# Mutating a nanobody against a HicB family protein

The starting design was a nanobody set against a helix and a neighbouring strand of its target, a bacterial HicB family protein. Every structure and binding outcome here was computed, and none was measured.

Target: MKKQHAFTAIIEHEGDGYTALCPELDIASQGDSVERARKNLTEAIELFFEAASETEIQKRLHEV

Starting design: QWQLVESGGGLVQAGGSLRLSCTASGFLVRDLPFGWYRQTAGNEREWVALIETGAVTTYADSVKGRFTISRDNAKNTVYLQMNSLKPEDTAVYYCTAFRRDSLGRRRPAYWGQGTPVTVSS

Folding the sequences together gives this model.
């Protein structure tokens, strides 16, 4: 059994575009299409894991 | 020659505001993600904020709602607007630009020399 982190993407139409939110990590993005908003969210999540302090990462992964 | 220069640090009273600047030369700020980190004596650098090339921003919980990272491509500068400053925000602040390493991970590749911020009570 592999340990995996599944993240939620909540996408909403907002104004002229879209927002995407990952509530587990409290990271949000936007784009002029669903696809761009999702891609921007994915890229932001990837960079967060590379840049943030280990303490910050563990706090968000353990938060309710 | 690729270089980052931070400025805007100083002494400020608690509750005050400062705007830090990070001006790049030798490359364009629009092409890379940027981050701000801070460091107190005897400790490792602590992540503060990120801005992606697509303008998505992320913040450490300790500064969320008080700090704003932004980018001005025309001035080739990244900013950190710091509001509602607390004595706990006292540190040397560093900006960095991320590049992909040989494994494809985006890592800090360029650092400035830092700009000190002191928040007094």
């Amino acid at each position: 059994m592999k340990k995996q982190h599944a993240f939620t993407a909540i996408i909403e139409h907002e104004g002229d575009g879209y927002t995407a939110l990952c509530p587990e990590l409290d990271i949000a993005s936007q784009g002029d299409s669903v696809e761009r908003a999702r891609k921007n969210l994915t890229e932001a999540i990837e960079l967060f894991f590379e840049a943030a302090s280990e303490t910050e990462i563990q706090k968000r992964l353990h938060e309710v | 020659q690729w270089q980052l220069v931070e400025s805007g640090g100083g002494l400020v009273q608690a509750g005050g505001s400062l705007r830090l600047s990070c001006t790049a030369s030798g490359f364009l700020v629009r092409d890379l993600p940027f981050g701000w980190y801070r460091q107190t004596a005897g400790n490792e650098r602590e992540w503060v904020a990120l801005i992606e090339t697509g303008a998505v921003t992320t913040y450490a919980d300790s500064v969320k709602g008080r700090f704003t990272i932004s980018r001005d491509n025309a001035k080739n500068t990244v900013y950190l607007q710091m509001n509602s400053l607390k004595p706990e925000d006292t540190a040397v602040y560093y900006c960095t630009a991320f590049r992909r390493d040989s494994l494809g991970r985006r890592r800090p590749a360029y650092w400035g020399q830092g700009t000190p911020v002191t928040v007094s009570s």

Numbering runs sequentially along each chain, without an antibody scheme. The binder's P33, L50, E52, F98 and R106 gathered around target L47 on the helix, while its CDR2 loop reached target I27 and S29 on the strand. Binder W47, in the framework, lay against target F48, A52 and E56. Salt bridges joined binder D61 to target K59 and R60, binder K64 to target D26, and binder R107 to target E50.

Each design was built from and compared with the best so far, called the reference. The starting design held that role first.

## R to N at position 107

Given R to N at position 107, the model expected diminished binding. This CDR3 arginine had paired with target E50, a salt bridge that short, neutral asparagine cannot make. The variant could not be placed confidently, so the cause remained uncertain. The reference stood.

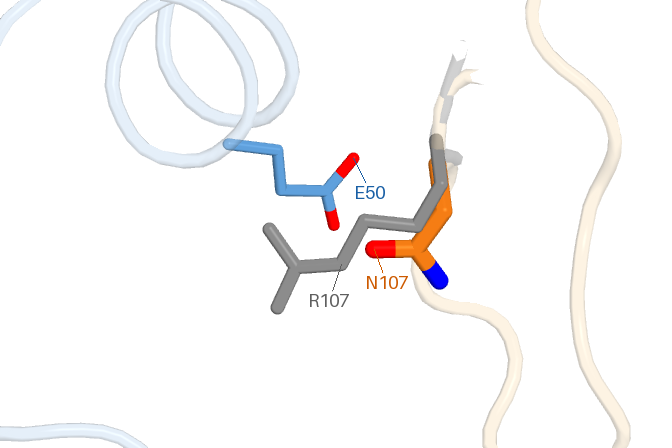
R to N at position 107, with the old side chain in gray, the new one in orange and target E50 in blue. In every panel, a dashed line is a polar contact in that particular model; only those that persist from model to model count as bonds in the text.

## R to L at position 107

With R to L at position 107, the binder was predicted to hold the target more loosely. Leucine also lacks a charge to offer target E50, which may have mattered in this reference, though again no reliable pose emerged. Arginine stayed.

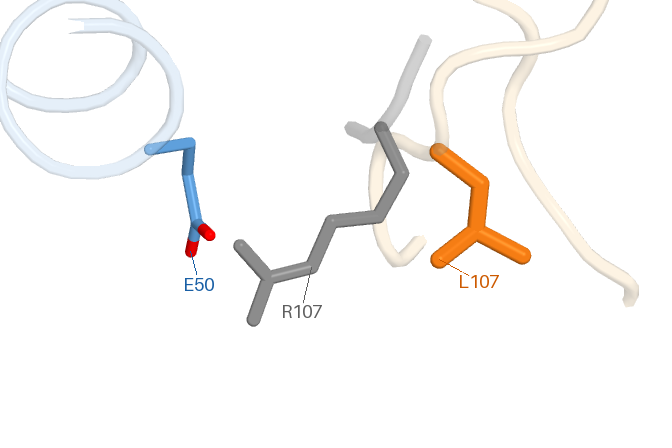
R to L at position 107 beside target E50, with the variant laid onto the earlier design's pose.

## T to I at position 58

When T to I at position 58 was introduced, predicted binding improved. Threonine at this CDR2 site had touched only target I27. Isoleucine kept that contact and reached target A44 and F48, probably filling a hydrophobic space between strand and helix. Binder E52 also gained a hydrogen bond to the backbone of target A44. This design became the reference.

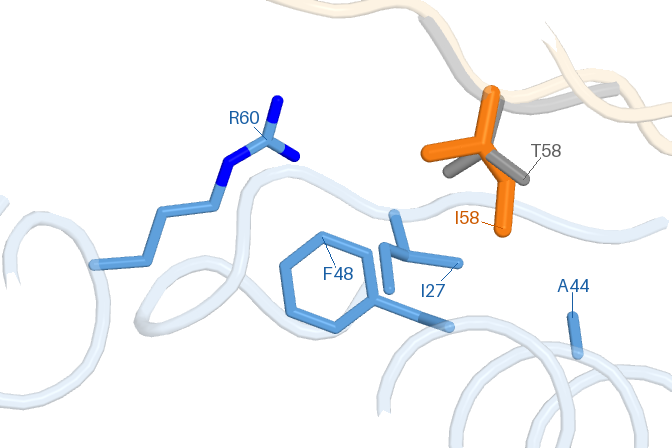
T to I at position 58 among target I27, A44, F48 and R60.

## I to M at position 51 and V to Q at position 56

The takeaway for I to M at position 51 with V to Q at position 56 was that modelled binding deteriorated sharply. In CDR2, I51 had only grazed target L47, and V56 had rested on target S29. Without a trustworthy new pose, the contacts could not explain the loss or assign it to either mutation. Both were dropped.

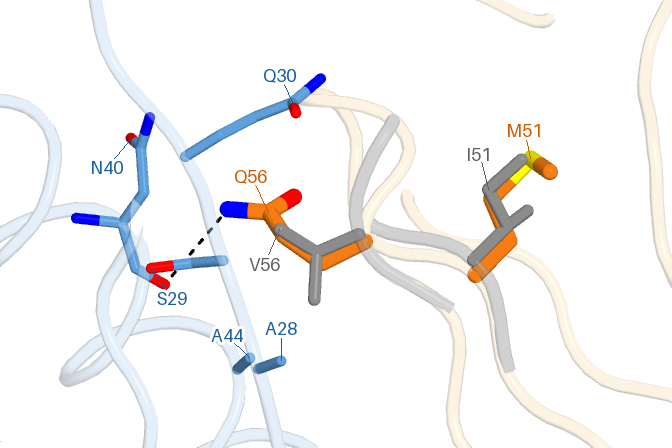
I to M at position 51 and V to Q at position 56, with target A28, S29, Q30, N40 and A44.

## I to Y at position 58

I to Y at position 58 seemed to diminish predicted affinity. Tyrosine still met target I27 and added a hydrogen bond to the backbone of target A28, but gave up target A44 and F48. Binder E52 lost its hydrogen bond too. The bulky ring apparently suited this space less well than isoleucine, which remained.

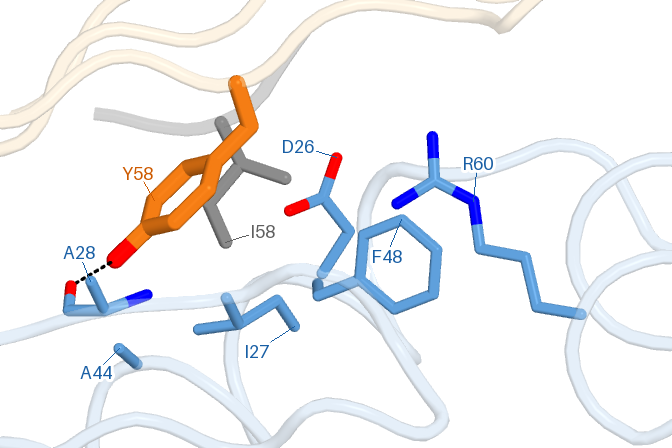
I to Y at position 58, with target D26, I27, A28, A44, F48 and R60.

## A to S at position 55

Given A to S at position 55, the model expected essentially unaltered binding. The CDR2 alanine had just brushed target Q30, and serine found no lasting partner. Binder E52's hydrogen bond to target A44 disappeared, suggesting that it contributed little. The reference was unchanged.

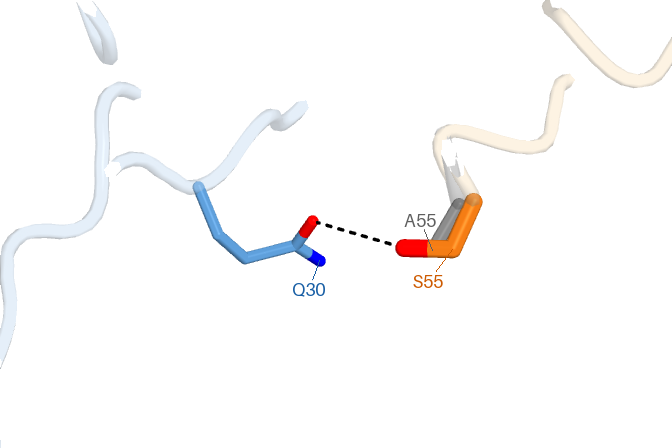
A to S at position 55 near target Q30.

## Y to R at position 59 and F to R at position 98

With Y to R at position 59 and F to R at position 98, the nanobody was predicted to bind more loosely. Binder Y59 had hydrogen-bonded through its backbone to target R60, while F98 in CDR3 had covered target L47 and A51. A charge on that nonpolar patch could be costly, but the pose was uncertain and neither mutation was tested alone. Neither was kept.

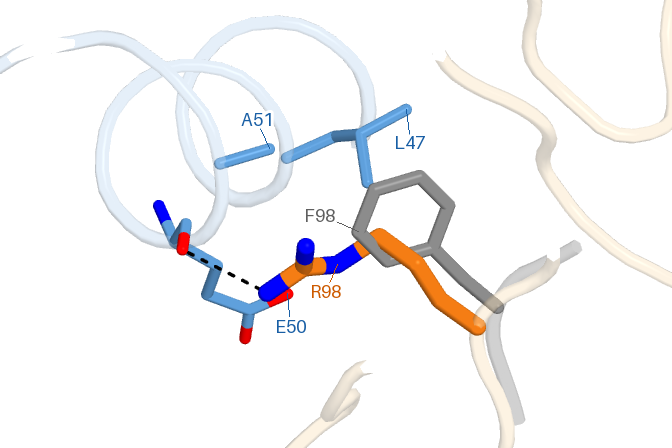
F to R at position 98, with target L47, E50 and A51.

## L to Y at position 50 and V to M at position 56

When L to Y at position 50 and V to M at position 56 entered the reference, computed binding weakened greatly. In CDR2, L50 had sat against target L47 and A51, and V56 against target S29. Larger side chains may have crowded the interface, although there was no dependable structure to confirm it. The pair was discarded.

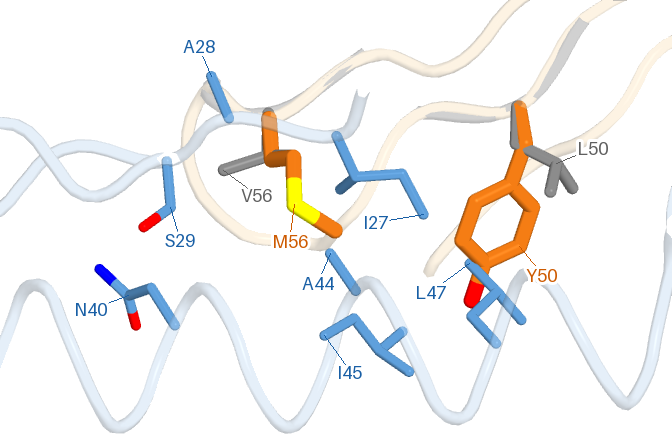
L to Y at position 50 and V to M at position 56, laid onto the earlier design's pose, with target residues including S29, N40, A44 and L47.

## E to T at position 52

For E to T at position 52, the takeaway was improved predicted binding. The CDR2 glutamate had lain against target E43, A44 and L47, putting two negative charges close together. Threonine kept that packing, and binder T53 and G54 gained hydrogen bonds to target E43.

A small, neutral residue probably relieved the repulsion and let the loop settle. Some contacts were lost, including those from binder Y37 and F98 to target A51. This design, which also carried I58, became the reference.

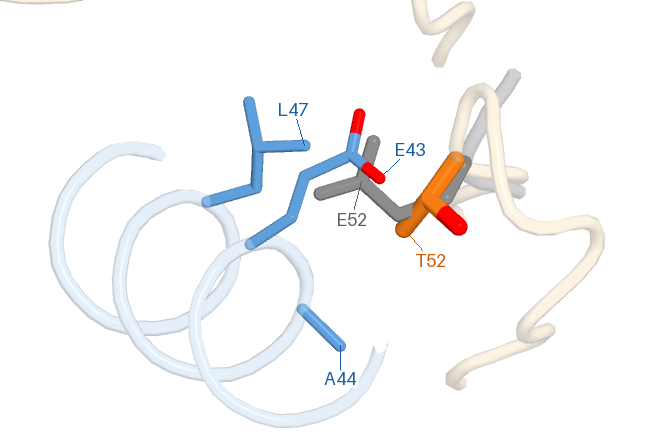
E to T at position 52 beside target E43, A44 and L47.

## R to N at position 106 and P to F at position 108

R to N at position 106 with P to F at position 108 seemed to leave predicted affinity intact. In CDR3, asparagine traded arginine's salt bridge with target E43 for hydrogen bonds to target E50, while still touching target L47. Proline had leaned on target E50, whereas phenylalanine only skimmed target A51. Gains and losses may have cancelled, and the reference stood.

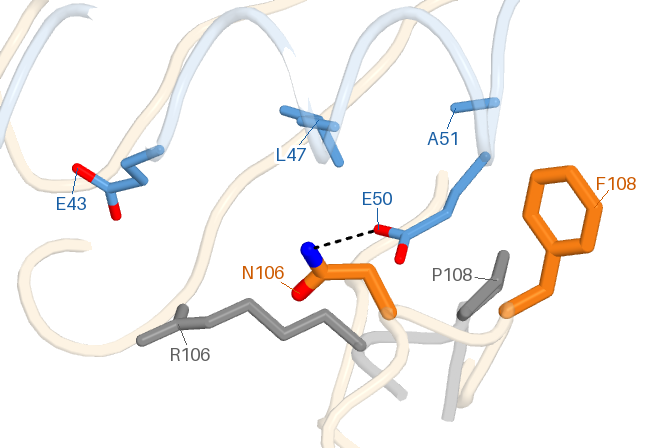
R to N at position 106 and P to F at position 108, with target E43, L47, E50 and A51.

## T to K at position 52

Given T to K at position 52, the model expected greatly diminished binding. Lysine might look like a natural partner for target E43, but the variant found no convincing pose. The space threonine occupied against target E43, A44 and L47 was probably too tight for a long, charged side chain. Threonine stayed.

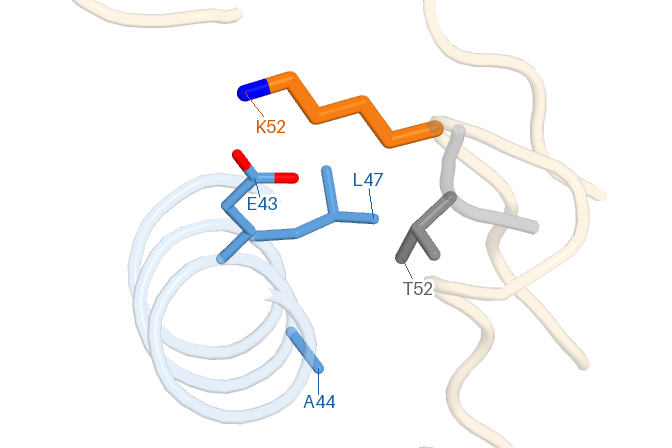
T to K at position 52, with target E43, A44 and L47.

## G to L at position 54 and V to N at position 56

With G to L at position 54 and V to N at position 56, the predicted grip was far looser. Leucine touched target N40 but lost glycine's backbone hydrogen bond to target E43. Asparagine kept valine's contact with target S29 and bonded to the backbone of target A28, yet left target N40 and A44. Either change could have unsettled CDR2, and neither was carried forward.

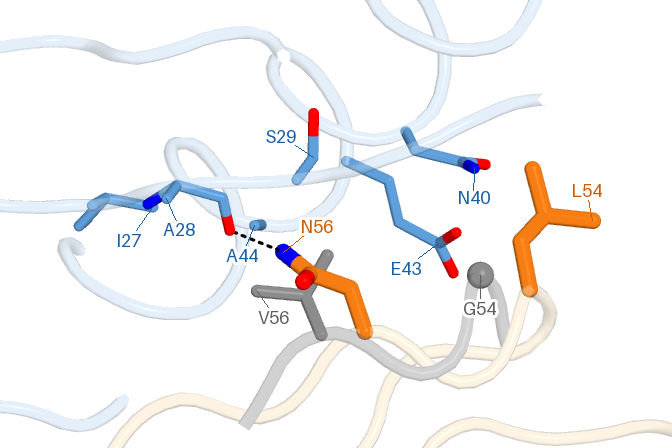
G to L at position 54 and V to N at position 56, with target I27, A28, S29, N40, E43 and A44.

## L to I at position 50 and T to Y at position 52

When L to I at position 50 and T to Y at position 52 were introduced, modelled binding weakened severely. Isoleucine lost leucine's contact with target L47 and scarcely reached target A51. Tyrosine met target E43 and L47 but no longer A44, and binder T53 lost its backbone bond to target E43. Shape seemed important here, though the two effects could not be separated. The reference held.

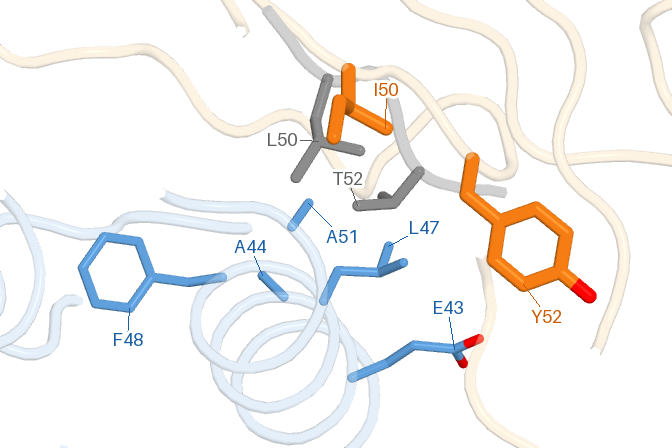
L to I at position 50 and T to Y at position 52, with target E43, A44, L47, F48 and A51.

## G to H at position 54 and R to L at position 107

The takeaway for G to H at position 54 with R to L at position 107 was that predicted binding deteriorated. Histidine touched target N40 and hydrogen-bonded to target E43, but the backbone bonds from binder positions 53 and 54 to that glutamate vanished. Leucine gave up the salt bridge to target E50 and made no stable contact. Either loss might have been responsible, and both mutations were left behind.

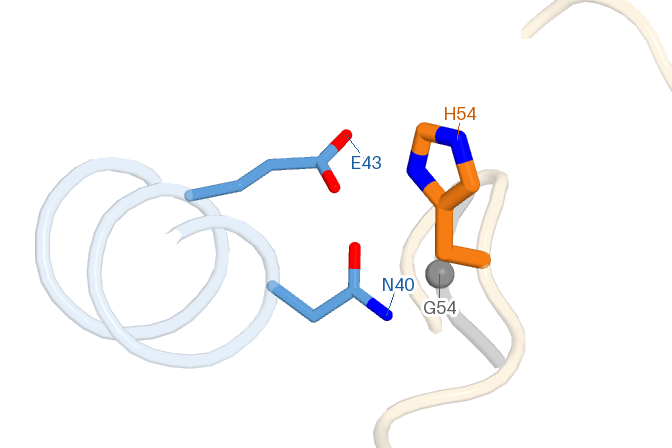
G to H at position 54 beside target N40 and E43.

## F to Y at position 98

F to Y at position 98 appeared to leave computed affinity about the same. The ring stayed on target L47 while losing target E50, and binder L50 slipped off target A51. Keeping an aromatic ring over the target's leucine may have been enough. The reference retained phenylalanine.

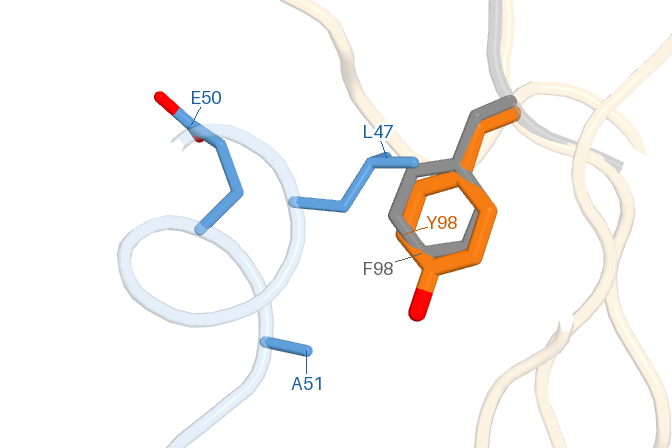
F to Y at position 98, with target L47, E50 and A51.

## R to I at position 105 and R to F at position 106

Given R to I at position 105 and R to F at position 106, the model expected improved binding. Position 105 made no consistent target contact before or after. At 106, phenylalanine replaced the salt bridge to target E43 with packing across target E43, E46 and L47. A ring lying along the helix plausibly helped, but neither mutation was isolated. Both went into the new reference.

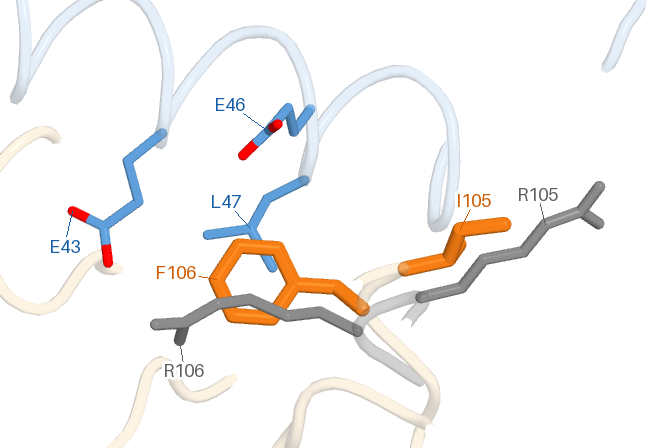
R to I at position 105 and R to F at position 106, with target E43, E46 and L47.

## R to Y at position 107

With R to Y at position 107, the design was predicted to bind much like the reference. Tyrosine lost the salt bridge and hardly reached target E50, while binder F106 took over from P108 in packing against that residue. The bridge therefore seemed dispensable in this setting. The reference kept arginine.

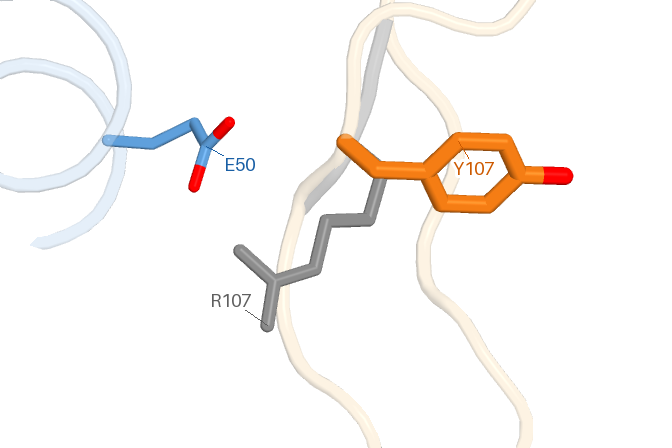
R to Y at position 107 near target E50.

## The final design

The best design combined E to T at position 52, T to I at position 58, R to I at position 105 and R to F at position 106. Its predicted binding was far better than the starting design's, and its interface was modelled with confidence.

Final design: QWQLVESGGGLVQAGGSLRLSCTASGFLVRDLPFGWYRQTAGNEREWVALITTGAVTIYADSVKGRFTISRDNAKNTVYLQMNSLKPEDTAVYYCTAFRRDSLGIFRPAYWGQGTPVTVSS

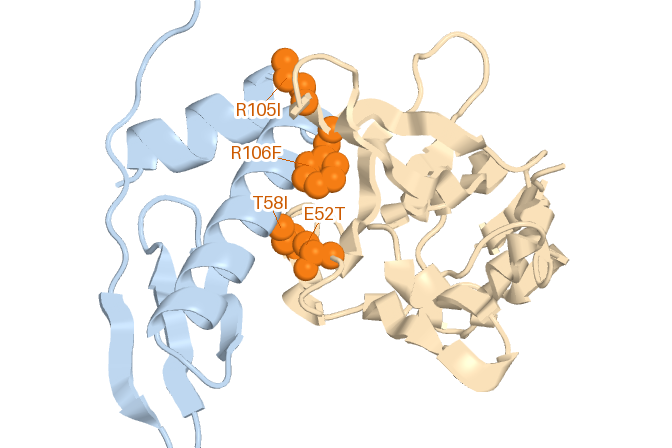
The final complex, with the target in pale blue, the binder in pale orange and side chains that differ from the start as orange spheres.

## What this target wants from a binder

The predictions favored well-fitted hydrophobic cover for target A44, L47, F48 and A51. Binder P33, Y37, W47, L50, I58, F98 and F106 supplied it. Isoleucine suited position 58 better than threonine or tyrosine, either phenylalanine or tyrosine served at 98, and phenylalanine at 106 was favored together with isoleucine at 105.

Beside target E43, they favored a small, neutral threonine at binder position 52, with T53 and G54 providing hydrogen bonds. Salt bridges bordered the patch, from binder D61, K64, R100 and R107 to target R60, D26, E46 and E50, respectively. Arginine at 107 outperformed asparagine and leucine, although tyrosine matched it in a design carrying I105 and F106.

The predictions argued against long, charged side chains at binder position 52. More tentatively, because the evidence came from paired mutations, they also disfavored replacing the binder's L50, G54 or V56, putting tyrosine at 52, or placing arginines at 59 and 98.